Designing a minibinder for a UpxY family transcription antiterminator

The target is a UpxY family transcription antiterminator from Mediterranea.

Target sequence: MKSAVPPPQAAPAPRQWLVLYVKSCMERKTAQRLAAMGIESYVPVQTVTRRYSDRLKKMEQLVLPLVVFVHVTPSERRQALTLGAATRYLVLRGQHEPAVIPDEQLRQFRFMLDYSPEAVTFSSTPLAPGDPIRVIKGPLAGLEGELITLEGHHQVFIRLDLLGCAHVAIPVGFVEKRPSR

Starting binder sequence: DEEEKEGFDRIKNYLLNQFGGKDPELEKLFDERGKVITLEEFEELAMEYLVEGDPILFFKRFNEVYERRRQ

Predicted complex (target, then binder):
Amino acid sequence: MKSAVPPPQAAPAPRQWLVLYVKSCMERKTAQRLAAMGIESYVPVQTVTRRYSDRLKKMEQLVLPLVVFVHVTPSERRQALTLGAATRYLVLRGQHEPAVIPDEQLRQFRFMLDYSPEAVTFSSTPLAPGDPIRVIKGPLAGLEGELITLEGHHQVFIRLDLLGCAHVAIPVGFVEKRPSR
Amino acid sequence: DEEEKEGFDRIKNYLLNQFGGKDPELEKLFDERGKVITLEEFEELAMEYLVEGDPILFFKRFNEVYERRRQ
């Protein structure tokens, strides 16, 4: 008995968050071009308030230069590289394929940049694991991350396994421990 | 040009923060060598550092790029 049904099509490939390197100062312009192509992206900038003389001024700070995170299928991955400012994807030493950023890590990283009143530091140097915590007070309430002490200050940090950690000081009374999971 | 200087300065400021902050001697080194190497070369050094997080390897590569350009 012969089926008349056409062969099954491959399931659509899920979108993955990749790290697209771009020319300096082209991060936002590249994100605008990606949006025009229907490709979701994230530029890791933070708006912070700084004191200048006797006034406060809002300023944008690039937390990671040269990087646009892109949420892509394999087809969109190739399409994004056609942009003139795009240089290459992050590929870890010894690998062929672009590094994939876990969705949860990027979500927590974006949350930290969106809501932290203090400038967020990104450290490319590996940090030892900290205590798993959730922030329960202040503008970062709801953030889940790790707590460590750096230079006498408690820091909440969000690990992007492949790039390092984003971190900011937090009062220890603003956090509670999470289960290890 | 102005865009290239801004691009260089953003990378420089990120790296200075990674390497222990506000060392004026290190900032002078970046500024002086930045007149010699291209922005594209500096971008490449920074991209490699973003993954490796190793300041010693960064400065080894930075010195190699600088010396090639001086010749």

All structures and binding effects described here are computed predictions, not measurements.

1. Our model estimates that replacing the binder's tyrosine 14 and methionine 47 with tryptophans boosts binding. Trp14, in helix 1, still rests on target Pro65 and hydrogen-bonds to the Val63 backbone, giving up tyrosine's contacts with Leu64 and Ser124. Trp47, in helix 3, keeps methionine's packing against target Tyr21 and Leu66 and adds Leu90. Broad rings plausibly suit these nonpolar surfaces, though neither can be credited alone. Both are carried forward.

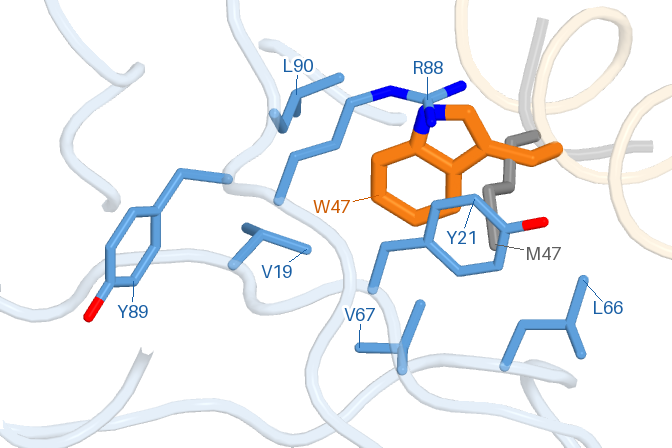
Methionine 47 to tryptophan near target Tyr21, Leu66 and Leu90, with the old side chain gray, the new one orange and target residues blue. Only one of the repeated predictions is pictured each time, with dashes for its possible hydrogen bonds; the text counts only contacts that most of the models share.

2. The valine 51 to tryptophan variant is predicted to bind far less strongly than the running best. Val51, in helix 3, lies against target Leu90, and with tryptophan there the model finds no reliable arrangement for the complex. The ring is probably too bulky for the space. Valine stays.

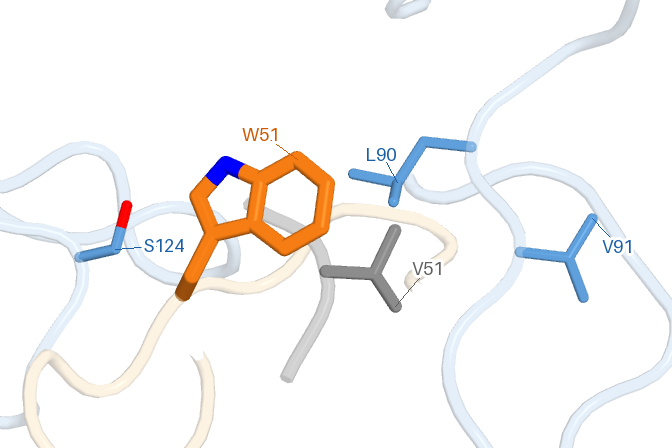
Valine 51 to tryptophan, overlaid on the earlier pose, near target Leu90, Val91 and Ser124.

3. The glutamine 18 to arginine replacement severely compromises predicted affinity. From helix 1, Gln18 hydrogen-bonds to the target backbone at Phe122 and Ser124. Arginine touches Ser123 and bonds to Ser124 but loses Phe122. An amide can both donate and accept hydrogen bonds, which likely suits exposed backbone better than arginine's longer, donor-only side chain. Glutamine is retained.

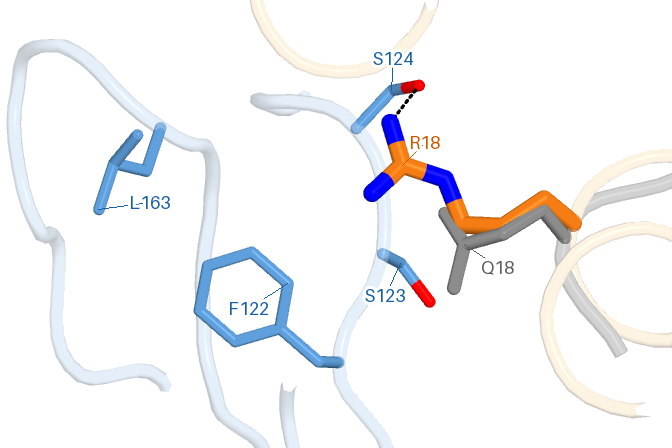
Glutamine 18 to arginine beside target Phe122, Ser123 and Ser124.

4. Changing arginine 10 to lysine and leucine 50 to isoleucine makes predicted binding stronger. Lys10, in helix 1, touches target Cys25 as arginine did. In helix 3, Ile50 trades leucine's contact with target Leu163 for Leu64 and Pro65, and binder Trp14 now meets Leu64 too. Closer nonpolar packing around this target loop may explain the gain, although the replacements are not tested separately. Both join the running best.

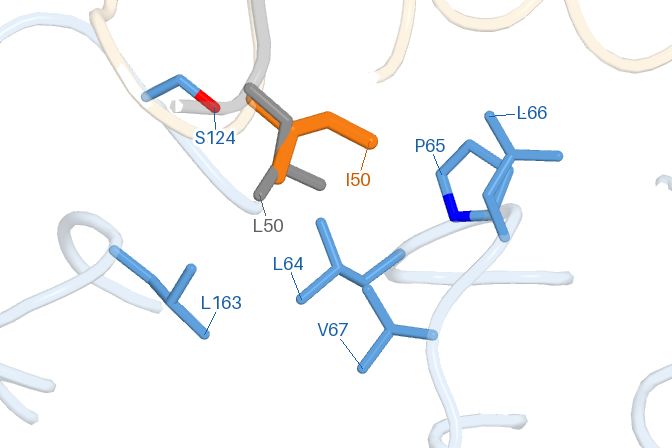
Leucine 50 to isoleucine among target Leu64, Pro65 and Leu163.

5. Carrying glutamate 6 to aspartate and tryptophan 14 to leucine, the binder is expected to bind much worse than the running best. Glu6, in helix 1, had touched target Cys25, while Trp14 covered Leu64 and Pro65 and bonded to the Val63 backbone. The variant's placement is uncertain. Both new side chains are smaller, and leucine cannot donate the ring's hydrogen bond, so either could be responsible. Neither is kept.

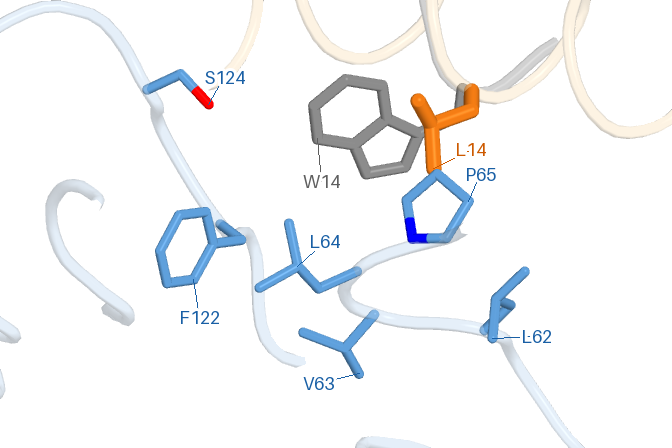
Tryptophan 14 to leucine, overlaid on the earlier pose, near target Val63, Leu64 and Pro65.

6. The model estimates that tyrosine 49 to lysine with proline 55 to methionine greatly diminishes binding. Tyr49, in helix 3, packs against target Ser124 and hydrogen-bonds to Thr125, whereas lysine offers only a bond to Ser124. Pro55, in helix 4, grazes Thr125, and methionine makes no lasting contact. Binder Ile50 also loses target Pro65. Removing the aromatic ring or the rigid proline may loosen the fit. The pair is discarded.

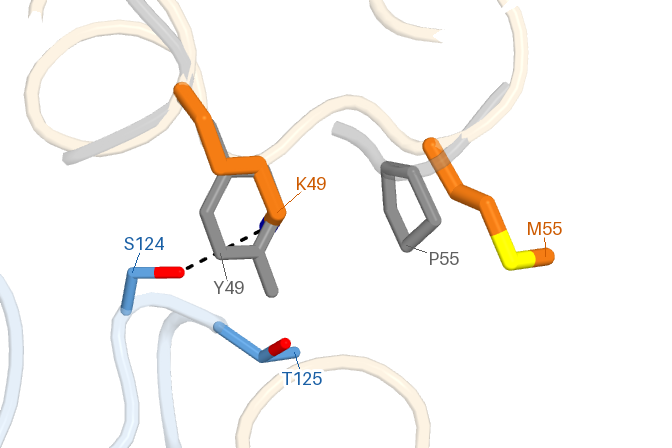
Tyrosine 49 to lysine and proline 55 to methionine near target Ser124 and Thr125.

7. With glutamate 44 to isoleucine and isoleucine 50 to glutamate, the variant is computed to bind far less strongly, and no dependable complex emerges. Glu44, in helix 3, had hydrogen-bonded to target Tyr21 and formed a salt bridge with Arg88, neither of which an isoleucine side chain can do. Glu50 would bring charge to the target's nonpolar Leu64 and Pro65. Either mismatch could account for the loss, and both are dropped.

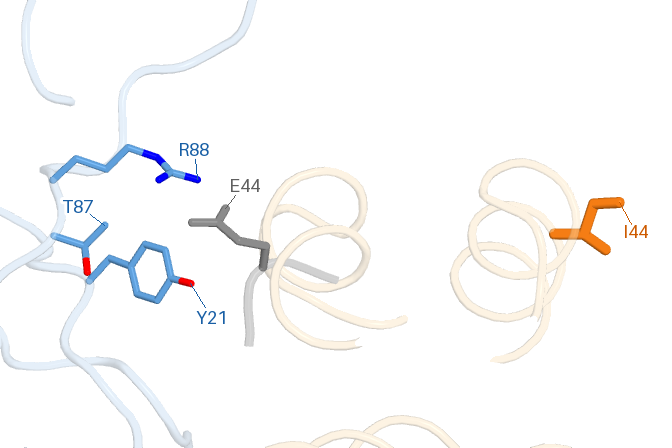
Glutamate 44 to isoleucine, overlaid on the earlier pose, near target Tyr21, Thr87 and Arg88.

8. The isoleucine 11 to alanine replacement sharply lowers predicted affinity. Ile11 reaches from helix 1 to target Leu66, and without it the model cannot place the binder with confidence. A lone methyl group probably leaves that hydrophobic contact unfilled. Isoleucine remains.

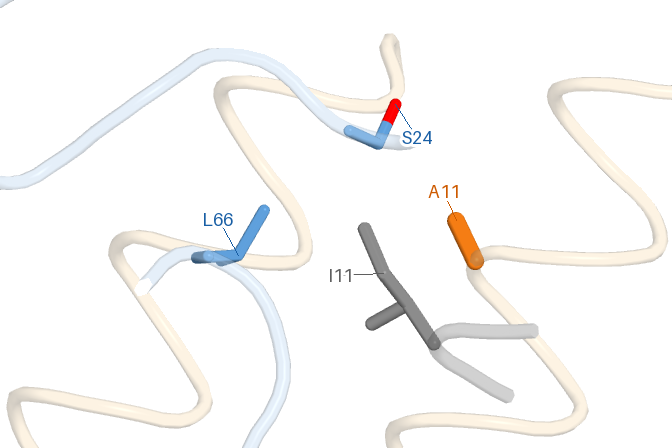
Isoleucine 11 to alanine, overlaid on the earlier pose, near target Ser24 and Leu66.

9. Replacing glutamate 43 with arginine and tyrosine 49 with tryptophan makes modelled binding much weaker and leaves the docking unresolved. Glu43, in helix 3, had touched target Lys23 and hydrogen-bonded to both the backbone and side chain of Ser24. Arginine reverses the charge beside that lysine, while tryptophan lacks the hydroxyl Tyr49 presents toward target Thr125. Their effects cannot be separated, and neither is adopted.

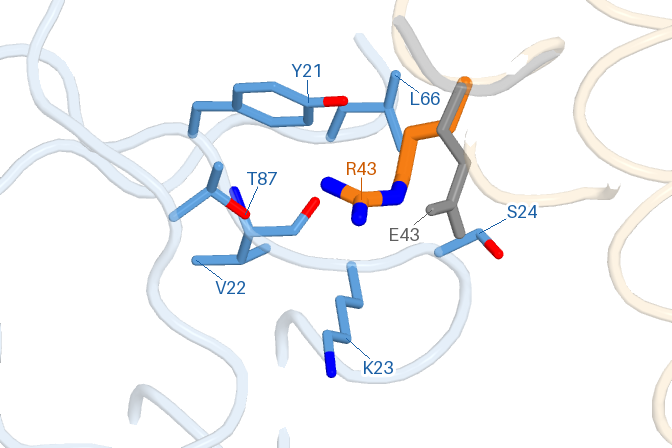
Glutamate 43 to arginine, overlaid on the earlier pose, near target Tyr21, Lys23 and Ser24.

10. Carrying lysine 22 to proline, the binder is predicted to bind much like the running best. Neither residue makes steady contact with the target from this binder loop, which apparently tolerates proline's stiffness. The running best keeps lysine.

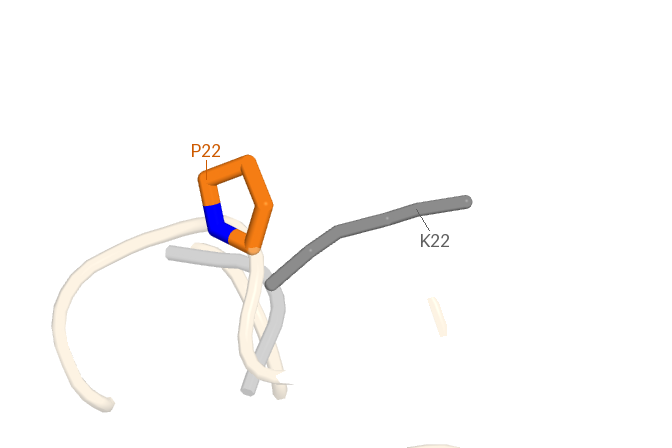
Lysine 22 to proline, with no target residue close enough to draw.

11. Our model estimates that glutamate 52 to histidine leaves binding essentially unchanged. Glu52, in helix 3, only brushes target Arg93, and histidine holds no contact. So marginal a charge pairing seems to contribute little. Histidine is not carried forward.

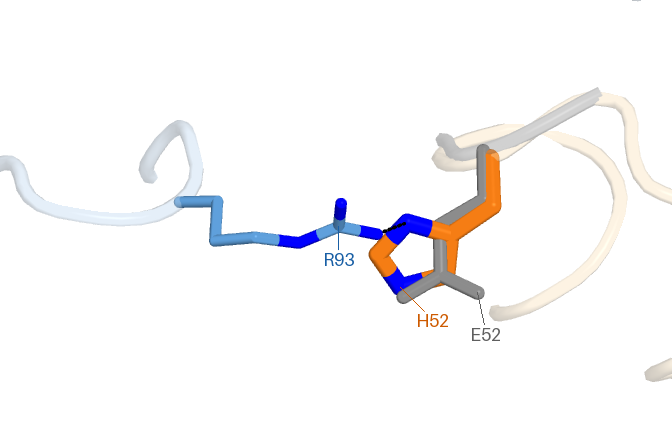
Glutamate 52 to histidine near target Arg93.

12. The glutamate 48 to glutamine variant is predicted to bind more strongly than the running best. The replacement removes a negative charge from helix 3, but neither residue steadily touches the target, so the contacts do not explain the gain. Gln48 is carried forward.

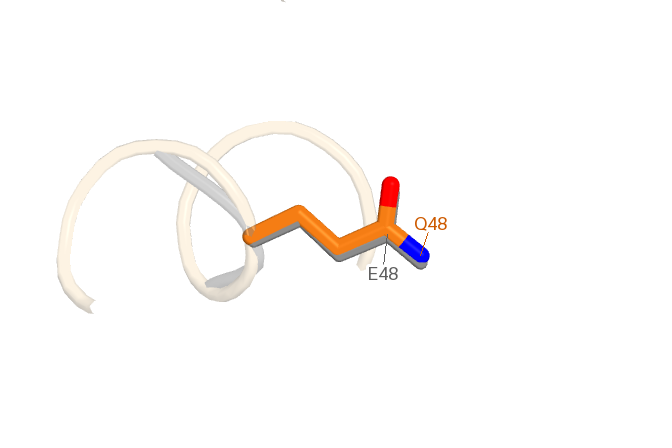
Glutamate 48 to glutamine, with no target residue within drawing range.

13. Together, glutamate 43 to tyrosine and glutamate 44 to leucine heavily compromise computed affinity, and the binder has no trustworthy position. Both carboxylates are gone, one from target Ser24 and the other from Tyr21 and Arg88. This polar patch probably favors acidic partners, though the share of each is unknown. The glutamates stay.

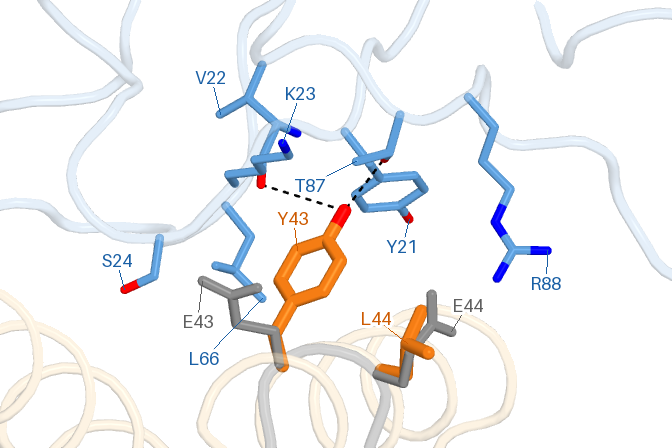
Glutamate 43 to tyrosine and glutamate 44 to leucine, overlaid on the earlier pose, near target Tyr21, Ser24 and Arg88.

14. Isoleucine 11 to threonine makes predicted binding far weaker. Threonine gives up target Leu66 and merely skims Ser24, while binder Glu44 stops packing against target Tyr21. Threonine shares isoleucine's branching but is shorter and polar, suggesting that nonpolar reach matters here. The replacement is set aside.

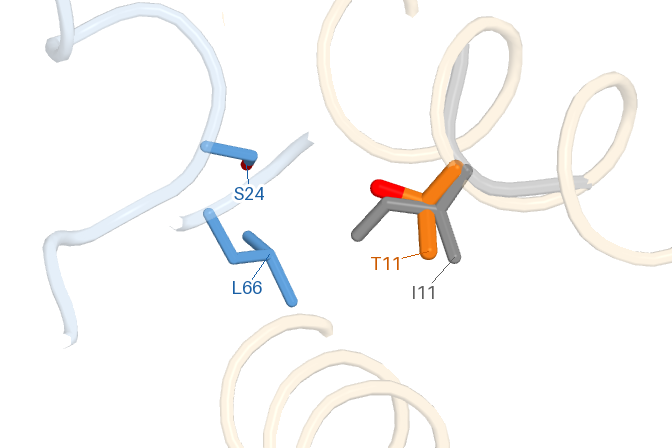
Isoleucine 11 to threonine near target Ser24 and Leu66.

15. Carrying tryptophan 14 to methionine and glutamate 43 to aspartate, the binder is expected to bind much worse, with no convincing fit to the target. Methionine lacks the ring that covers target Leu64 and Pro65 and bonds to Val63. Aspartate preserves the charge but may fall short of target Ser24. Either could be at fault, and neither is retained.

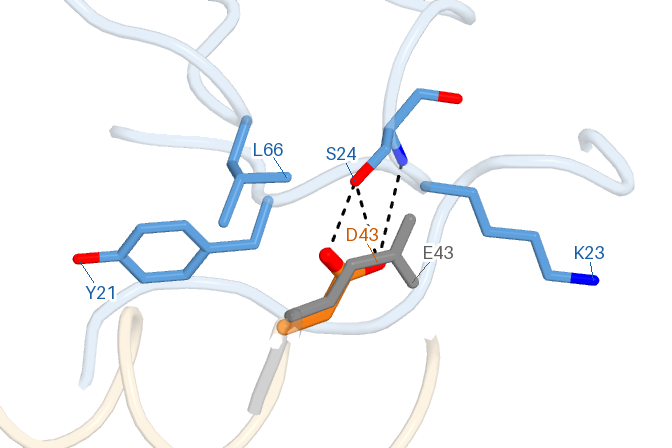
Glutamate 43 to aspartate, overlaid on the earlier pose, near target Tyr21, Lys23 and Ser24.

16. The model estimates that isoleucine 11 to valine diminishes binding, though less drastically than alanine or threonine. Valine still touches target Leu66, and the backbone of binder Gly53 gains a hydrogen bond to target Thr125. Being one carbon smaller, valine presumably fills the space less completely. Isoleucine stays.

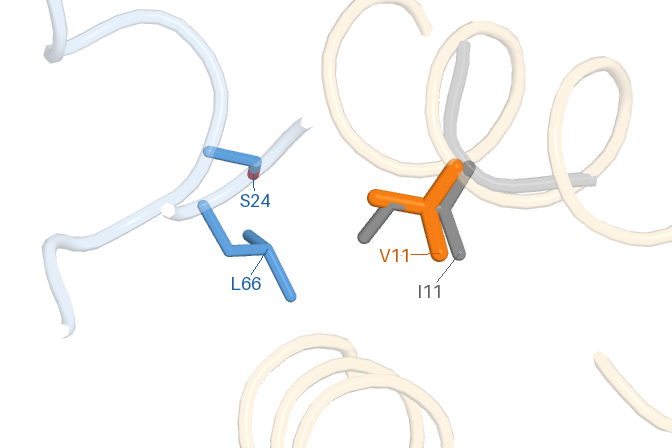
Isoleucine 11 to valine near target Ser24 and Leu66.

The best design overall is variant 12, which carries Lys10, Trp14, Trp47, Gln48 and Ile50. Its interface is modelled with confidence, and it is predicted to bind far better than the starting design.

Final binder sequence: DEEEKEGFDKIKNWLLNQFGGKDPELEKLFDERGKVITLEEFEELAWQYIVEGDPILFFKRFNEVYERRRQ

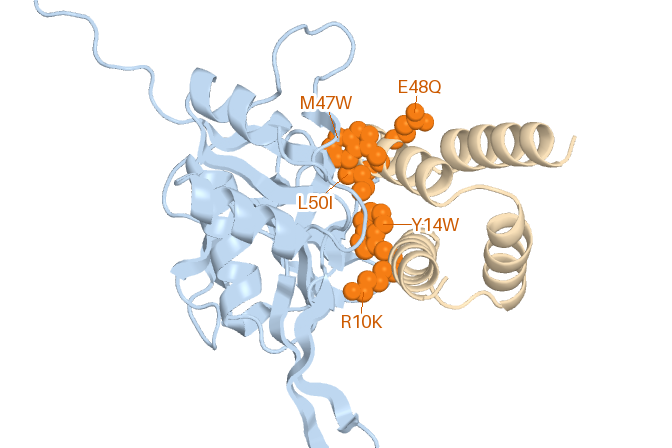
The final complex, with the target pale blue, the binder pale orange and side chains that differ from the start as orange spheres.

The predictions favor a binder whose helices 1 and 3 cover the target's nonpolar surfaces with closely fitted side chains. Binder Ile11 meets target Leu66, Trp14 and Ile50 cover Leu64 and Pro65, and Trp47 lies against Val19, Tyr21 and Leu90, with compact Val51 also on Leu90. Polar partners complete the interface: Gln18 for the target backbone at Phe122 and Ser124, Glu43 for Ser24, Glu44 for Tyr21 and Arg88, and Tyr49 for Ser124 and Thr125. Glutamine is favored over glutamate at binder position 48 for no evident structural reason, while positions 22 and 52 tolerate the replacements tried.

The clearest things to avoid, by these predictions, are a smaller or polar residue at binder position 11, arginine at 18 and tryptophan at 51. Paired replacements also argue, less decisively, against losing the rings of Trp14 and Tyr49, altering Glu43 or Glu44, or placing a charge at position 50.